Sequence changes in a minibinder against a DUF2508 family protein from Bacillota

Target sequence, possibly one domain of the protein: MPRKRTLKYDIENKKIIKEIKAAQLEIKHAENFFQFVSDPELVDVAIYDLEAKKSKYSYLIRVAKEKGIKNSLEDCLIESLAK

Starting binder, 94 residues: SDFDEELLRLLDFLVALLRIGRALARREGVSGDEKREFAQFVMRLAREFGRDVERAARAEGEIGEFFEDSDLSPAARELAESALREVRRERAAQ

The predicted pose of the binder on its target:
Amino acid sequence: MPRKRTLKYDIENKKIIKEIKAAQLEIKHAENFFQFVSDPELVDVAIYDLEAKKSKYSYLIRVAKEKGIKNSLEDCLIESLAK
Amino acid sequence: SDFDEELLRLLDFLVALLRIGRALARREGVSGDEKREFAQFVMRLAREFGRDVERAARAEGEIGEFFEDSDLSPAARELAESALREVRRERAAQ
Repeated sequence: MPRKRTLKYDIENKKIIKEIKAAQLEIKHAENFFQFVSDPELVDVAIYDLEAKKSKYSYLIRVAKEKGIKNSLEDCLIESLAK
Repeated sequence: SDFDEELLRLLDFLVALLRIGRALARREGVSGDEKREFAQFVMRLAREFGRDVERAARAEGEIGEFFEDSDLSPAARELAESALREVRRERAAQ
């Protein structure tokens, strides 16, 4: 295996991990929004927001799985949902 | 390990509950306050079921007991139970 590809591969993987962590924070923020929604009309907005954030997260997880980065990501979703 | 399968299934399940609950609330005329109560309760449960992969895997089977044991208003509880039945019906048809 070429050493040059290993460095470029590590940079690409770190970038994807950063995007996944950002998407997890977005899901956490969408979940917290539910806790502070006082206007019932904003409940639908909160649901749509969570749907969008989940779709983005699902995409990024699929990309990471295809690249073999699966083990480092298990704890991130659990931490996001649990705080 | 298969972290993406169980945790993504949990997230898919919770989003389906919220989506179907929203549609049922509109159709049945459930108040916005009771829809909010339902959605906030589901999201509090998301924190509990998301603590680990084993809990996430059991969420669909156990969540009905949490609705039954809750202090949800009667209309919010019925909304939650109706949404759960509909989500389960959809998943069984796959």

All structures and binding outcomes here are computer predictions, judged by how a model rated the interface, and none was measured.

Step 1. R36M/R47Q gave a better predicted binder than the starting design. In the binder's second helix, R36 had lain against target V37, S38 and V43 and hydrogen-bonded to the S38 backbone. M36 gave up that bond but also reached target P40, and methionine plausibly suited this largely nonpolar patch. R47 had only grazed the target, and Q47 made no steady contact in this model. Neither change was tested alone, and both were kept in the template, the best design so far and the basis for the next step.

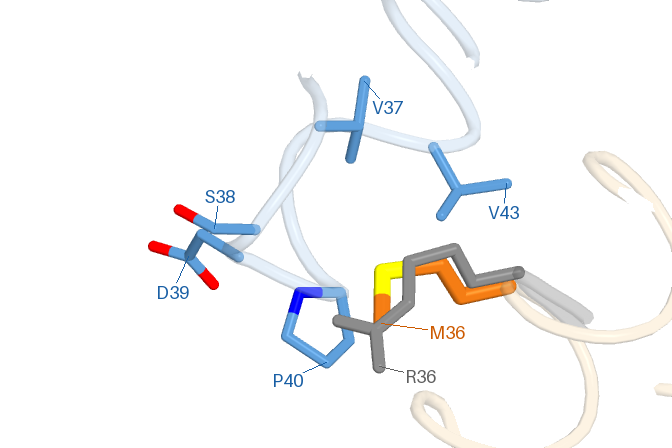
R36M beside target V37, S38, D39, P40 and V43, with the old side chain gray, the new one orange and target residues blue. In every panel, a dashed line is a polar contact in that particular model; the text counts only contacts that most of the models share.

Step 2. With K35H, the modelled interface improved. K35, in the second helix, had rested on target V43 and formed a salt bridge with target D44. H35 kept only the V43 contact, while binder R22 and R26 gained salt bridges to D44. Removing the lysine may have left that carboxylate more available to the arginines. H35 joined the template.

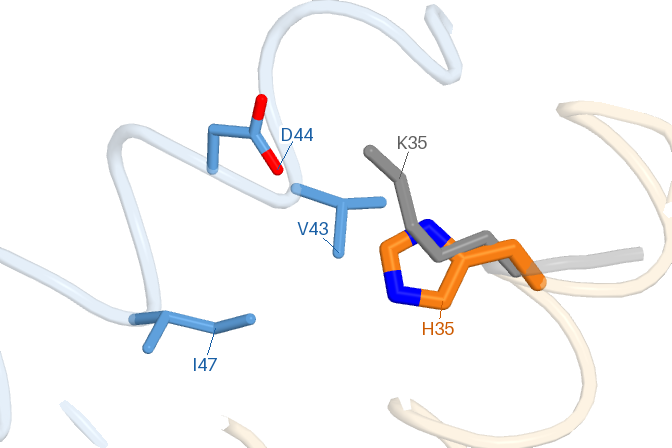
K35H with target V43, D44 and I47.

Step 3. L7R/H35F ranked far lower than the template. In the first helix, L7 had lain against the ring of target Y57, whereas R7 only brushed target I27 and E31. Binder D4 also lost its hydrogen bonds to target Q24 and Y57. F35 met target V43 just as histidine had, so trading a hydrophobic contact for a charge at position 7 seemed the likelier cause, though the changes were not separated. Both were dropped.

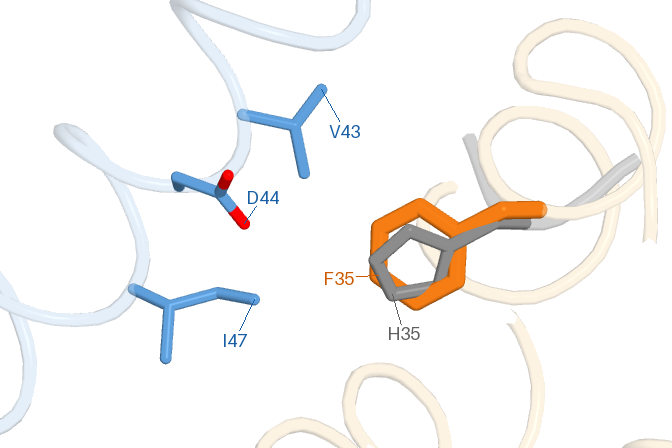
H35F with target V43, D44 and I47.

Step 4. E34D/Q47D left the ranking about where it was. Binder position 34 had no steady target contact with either acid. In the template's model, Q47 now hydrogen-bonded to target N32, and D47 exchanged that bond for a glancing contact with target K28. The bond to N32 therefore appeared dispensable, at least in this pairing. The template stayed as it was.

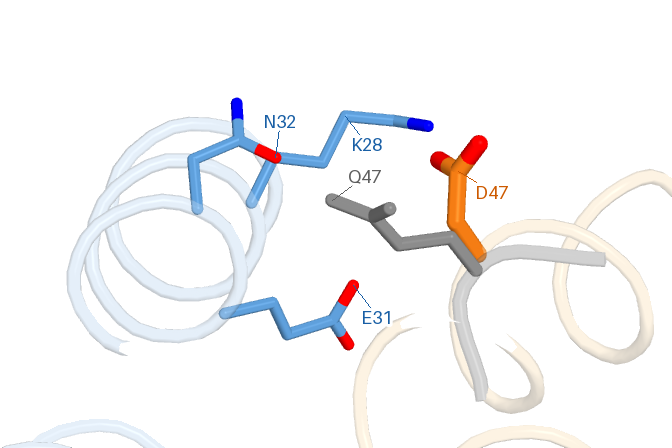
Q47D with target K28, E31 and N32.

Step 5. S1V/D4Y/M43N made a much poorer predicted binder. Binder residue 1 had no steady contact before or after. D4 had hydrogen-bonded to target Q24 and Y57, but the bulkier Y4 lay against target I61, L73 and L77 and bonded to the L73 backbone instead. In the second helix, M43 had covered target E31, F34 and L50; the shorter, polar N43 bonded to the E31 backbone and no longer reached L50. Either the rearrangement at position 4 or the reduced nonpolar cover at 43 could have been costly. None of the changes was kept.

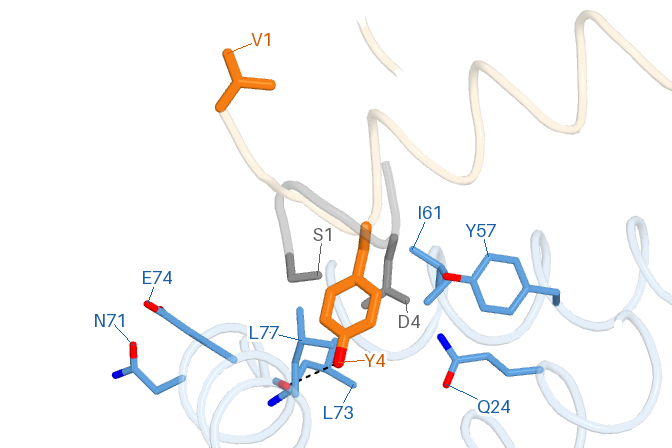
D4Y and S1V with target Q24, Y57, I61, N71, L73, E74 and L77.

Step 6. The modelled interface deteriorated sharply with A39G/Q47M. The methyl group of binder A39 had sat against target F34, which G39 scarcely reached. M47 could not reproduce glutamine's hydrogen bond to target N32, and binder R44 lost its bond to target Q35. Since step 4 had tolerated losing the N32 bond, suspicion fell more on glycine, which removes packing surface and tends to destabilize helices. The pair was discarded.

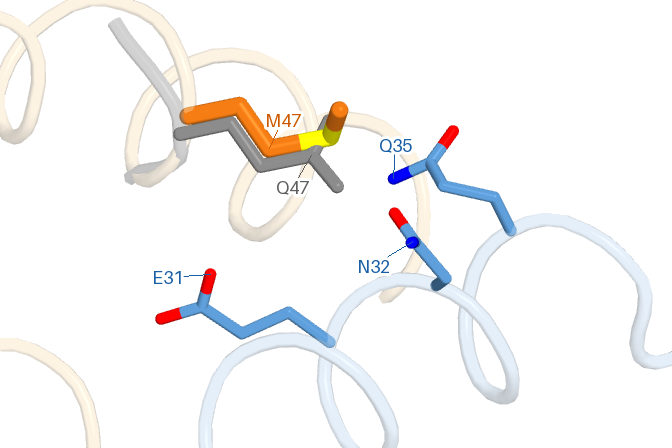
Q47M with target E31, N32 and Q35.

Step 7. E62S was inferior by the score. This position lies in the binder's third helix, and neither side chain made steady contact with the target. Some distant contacts disappeared, including those of binder D4 with target Q24 and binder L11 with target Y57. An indirect effect on the fold was possible, but the contacts offered no clear mechanism. E62 was retained.

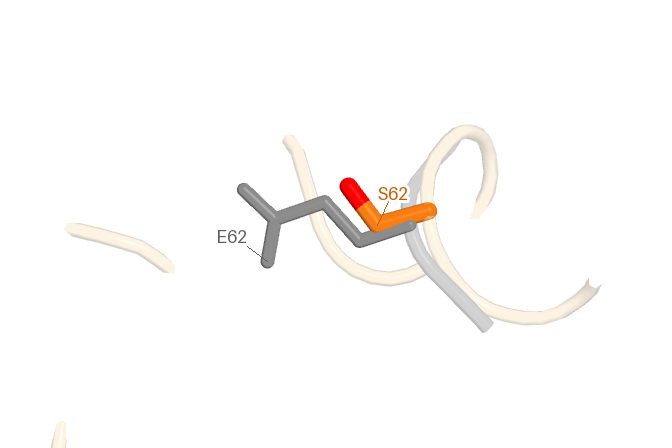
E62S, with no target residue near enough to be drawn.

Step 8. E5D/A39V ranked far below the template. Binder D5 preserved the salt bridge that E5 had made with target K65. V39 still met target F34 and added V43, but neighboring binder Q40 lost its hydrogen bonds to target Q35 and V37, and binder R26 lost its bridge to target D44. The branched valine may have crowded a space that fitted alanine, although E5D could have contributed. Neither change was carried forward.

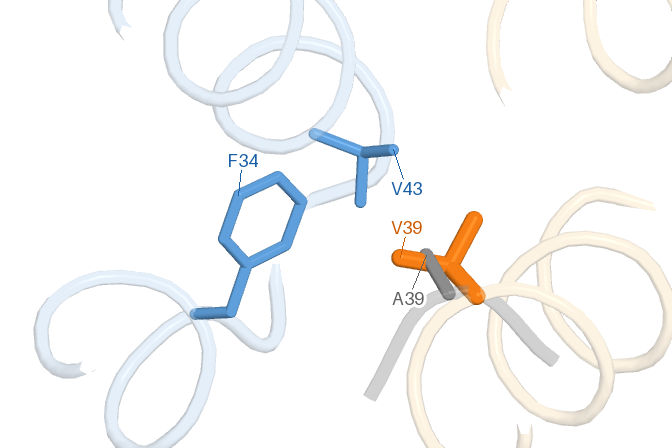
A39V with target F34 and V43.

Step 9. L7Y/M43Y was markedly inferior by the score. Binder Y7 lay against target Y57 as leucine had. Y43 kept the contacts with target E31 and F34 and added hydrogen bonds to N32 and Q35, but left L50, while binder Q40 and R44 lost their own bonds to Q35. The rigid ring may have displaced existing interactions in making new ones, though its effect could not be separated from that of L7Y. The template was unchanged.

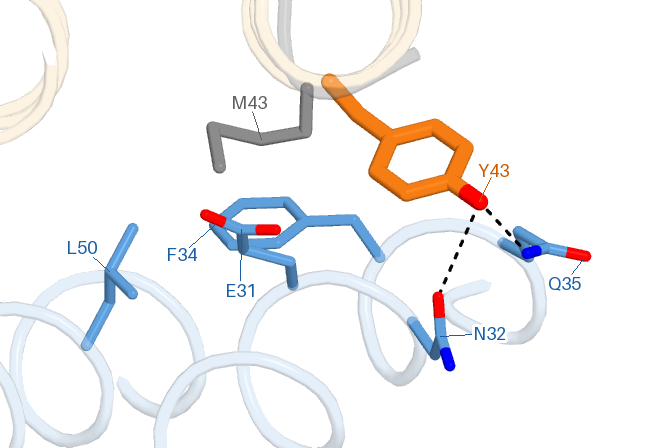
M43Y with target E31, N32, F34, Q35 and L50.

Step 10. A16S/L17F/R19K, all in the first helix, ranked higher than the template. Binder positions 16 and 17 had no steady target contact before or after. K19 kept arginine's salt bridge to target E51 and also packed against that residue. Target L50 gained a contact with binder L14 and lost the one with M43. A closer fit of lysine or a small adjustment of the helix could have helped, but no single change could be credited. All three entered the template.

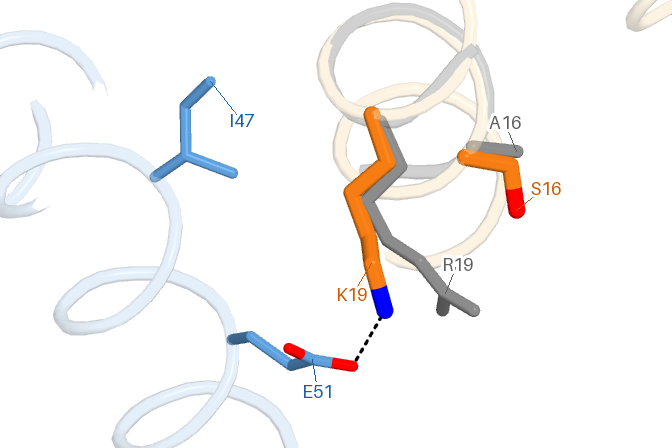
R19K and A16S with target I47 and E51.

Step 11. L18D produced a far poorer predicted binder. L18, in the first helix, had nestled against target F34 and I47. With aspartate there, the model could not place the binder with confidence, so no new contacts could be described. This isolated change suggested that the hydrophobic patch could not accommodate a short, charged side chain, which is costly to bury without a partner. L18 stayed.

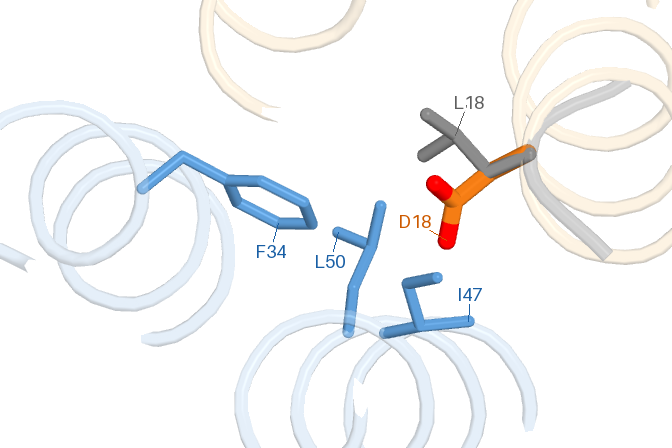
L18D laid onto the template's pose, with target F34, I47 and L50.

Step 12. With L11I/Q47Y, the modelled interface deteriorated greatly. Binder L11 had spanned target I27, K54 and Y57, and I11 no longer reached Y57. Y47 lost glutamine's hydrogen bond to target N32 and only skimmed E31, against which Q47 had packed. Isoleucine branches closer to the backbone and may have filled leucine's space poorly, but the bulky tyrosine could also have been responsible. Both were set aside.

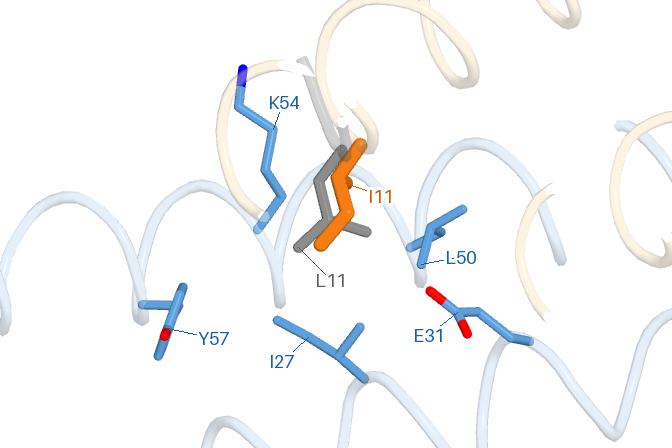
L11I with target I27, E31, L50, K54 and Y57.

Step 13. S1T/D4S/L8I was about level with the template by the score. Binder residue 1 remained at the fringe of target E74, and I8 kept leucine's contacts with target Y57, S58 and I61. S4 lost the hydrogen bonds to target Q24 and Y57 but formed one to K65, which also gained a salt bridge from binder D2. This end of the helix seemed able to exchange polar partners while its hydrophobic packing at position 8 held. The changes were not adopted.

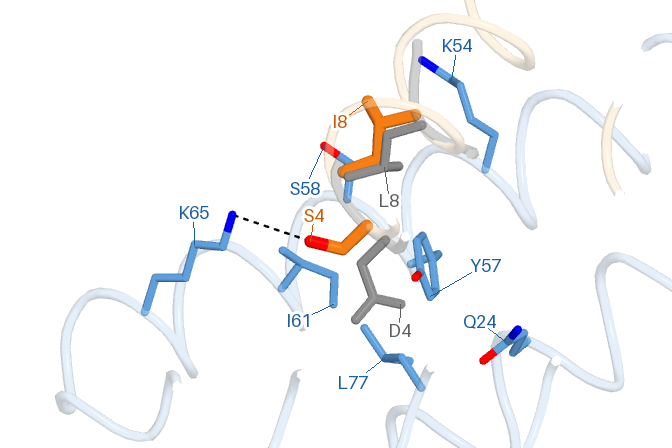
D4S and L8I with target Q24, K54, Y57, S58, I61, K65 and L77.

Step 14. L7N/L8F/M43F ranked much lower. Binder N7 lost leucine's contact with target Y57, and F8 met target K54, Y57 and S58 but no longer I61. Binder D4 also came away from both Y57 and I61. F43 touched target E31 and F34 as methionine had. The losses clustered around the start of the first helix, suggesting that the polar residue at 7 or the large ring at 8 had unseated it. None of the three was kept.

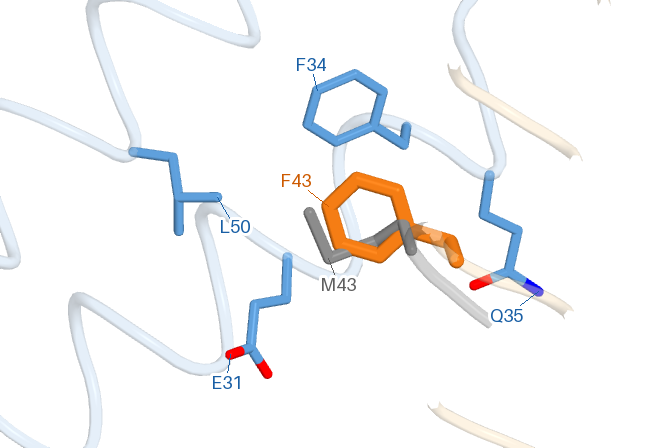
M43F with target E31, F34, Q35 and L50.

Step 15. S1T/E5L/L11M yielded a much poorer predicted binder. The model found no reliable placement for the complex. Leucine at binder position 5 could not form E5's salt bridge to target K65, and methionine altered the shape of the residue that had fitted among target I27, K54 and Y57. S1T had been tolerated in step 13, making the other two changes the likelier causes. The template stood.

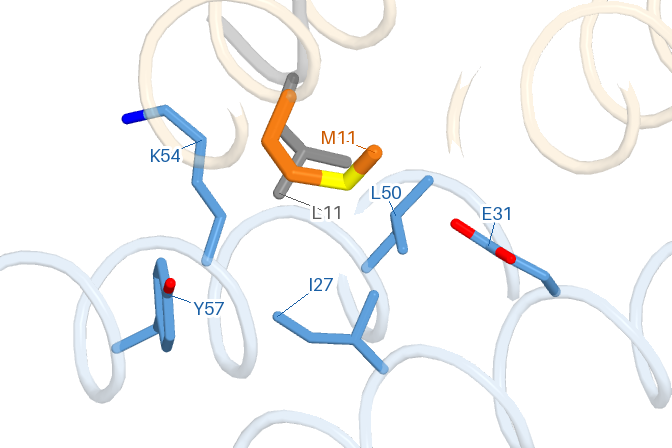
L11M with target I27, E31, L50, K54 and Y57.

Step 16. E6S/E62V made no appreciable difference to the ranking. Neither binder position had steady target contact before or after, and target L50 simply switched from binder L14 back to M43. Read with step 7, this suggested that glutamate was not required at 62, though the contacts did not explain why this pair was tolerated and E62S was not. Neither change was taken up.

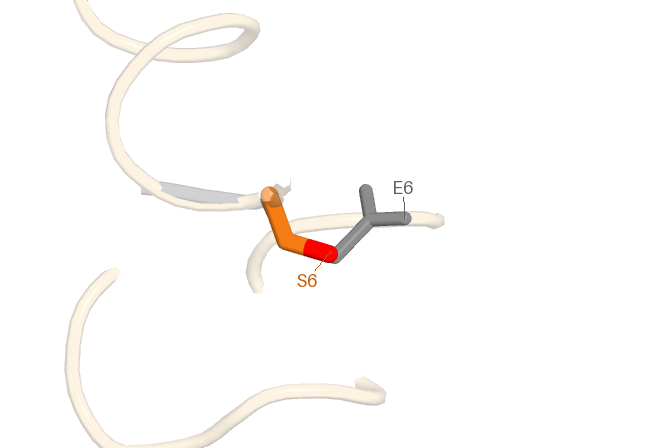
E6S, with no target residue within drawing range.

The best design overall was the template from step 10, carrying A16S/L17F/R19K/K35H/R36M/R47Q. It ranked far higher than the starting design, and its interface was predicted with confidence.

Final binder: SDFDEELLRLLDFLVSFLKIGRALARREGVSGDEHMEFAQFVMRLAQEFGRDVERAARAEGEIGEFFEDSDLSPAARELAESALREVRRERAAQ

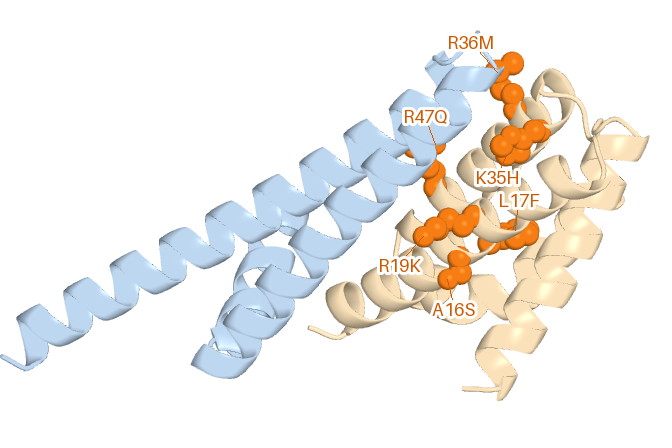
The whole final complex, with the target pale blue, the binder pale orange and the side chains that differ from the start as orange spheres.

For this target, the predictions favored an aliphatic stripe along the binder's first helix: L7 and L8 against target Y57, L11 among I27, K54 and Y57, L14 and V15 against L50, and L18 against F34 and I47. Polar residues flanked it, with binder E5, D12, K19 and R22 forming salt bridges to target K65, K54, E51 and D44, respectively. Binder D4 hydrogen-bonded to target Q24 and Y57, although serine was tolerated there in combination, as was isoleucine at 8.

On the second helix, the predictions favored histidine over lysine at 35 beside target V43, methionine at 36 against the target's V37–V43 stretch, and a small alanine at 39 and a flexible methionine at 43 against target F34. Binder Q40 hydrogen-bonded to the adjacent target backbone, while the bond from Q47 to target N32 appeared optional.

The clearest thing to avoid was aspartate at binder position 18. Every variant that replaced L7, L11, A39 or M43 also ranked far lower, but each carried other changes, so keeping those residues is a precaution rather than an established need. New contacts from larger side chains did not ensure a better predicted binder, and even a change away from the interface could lower the ranking.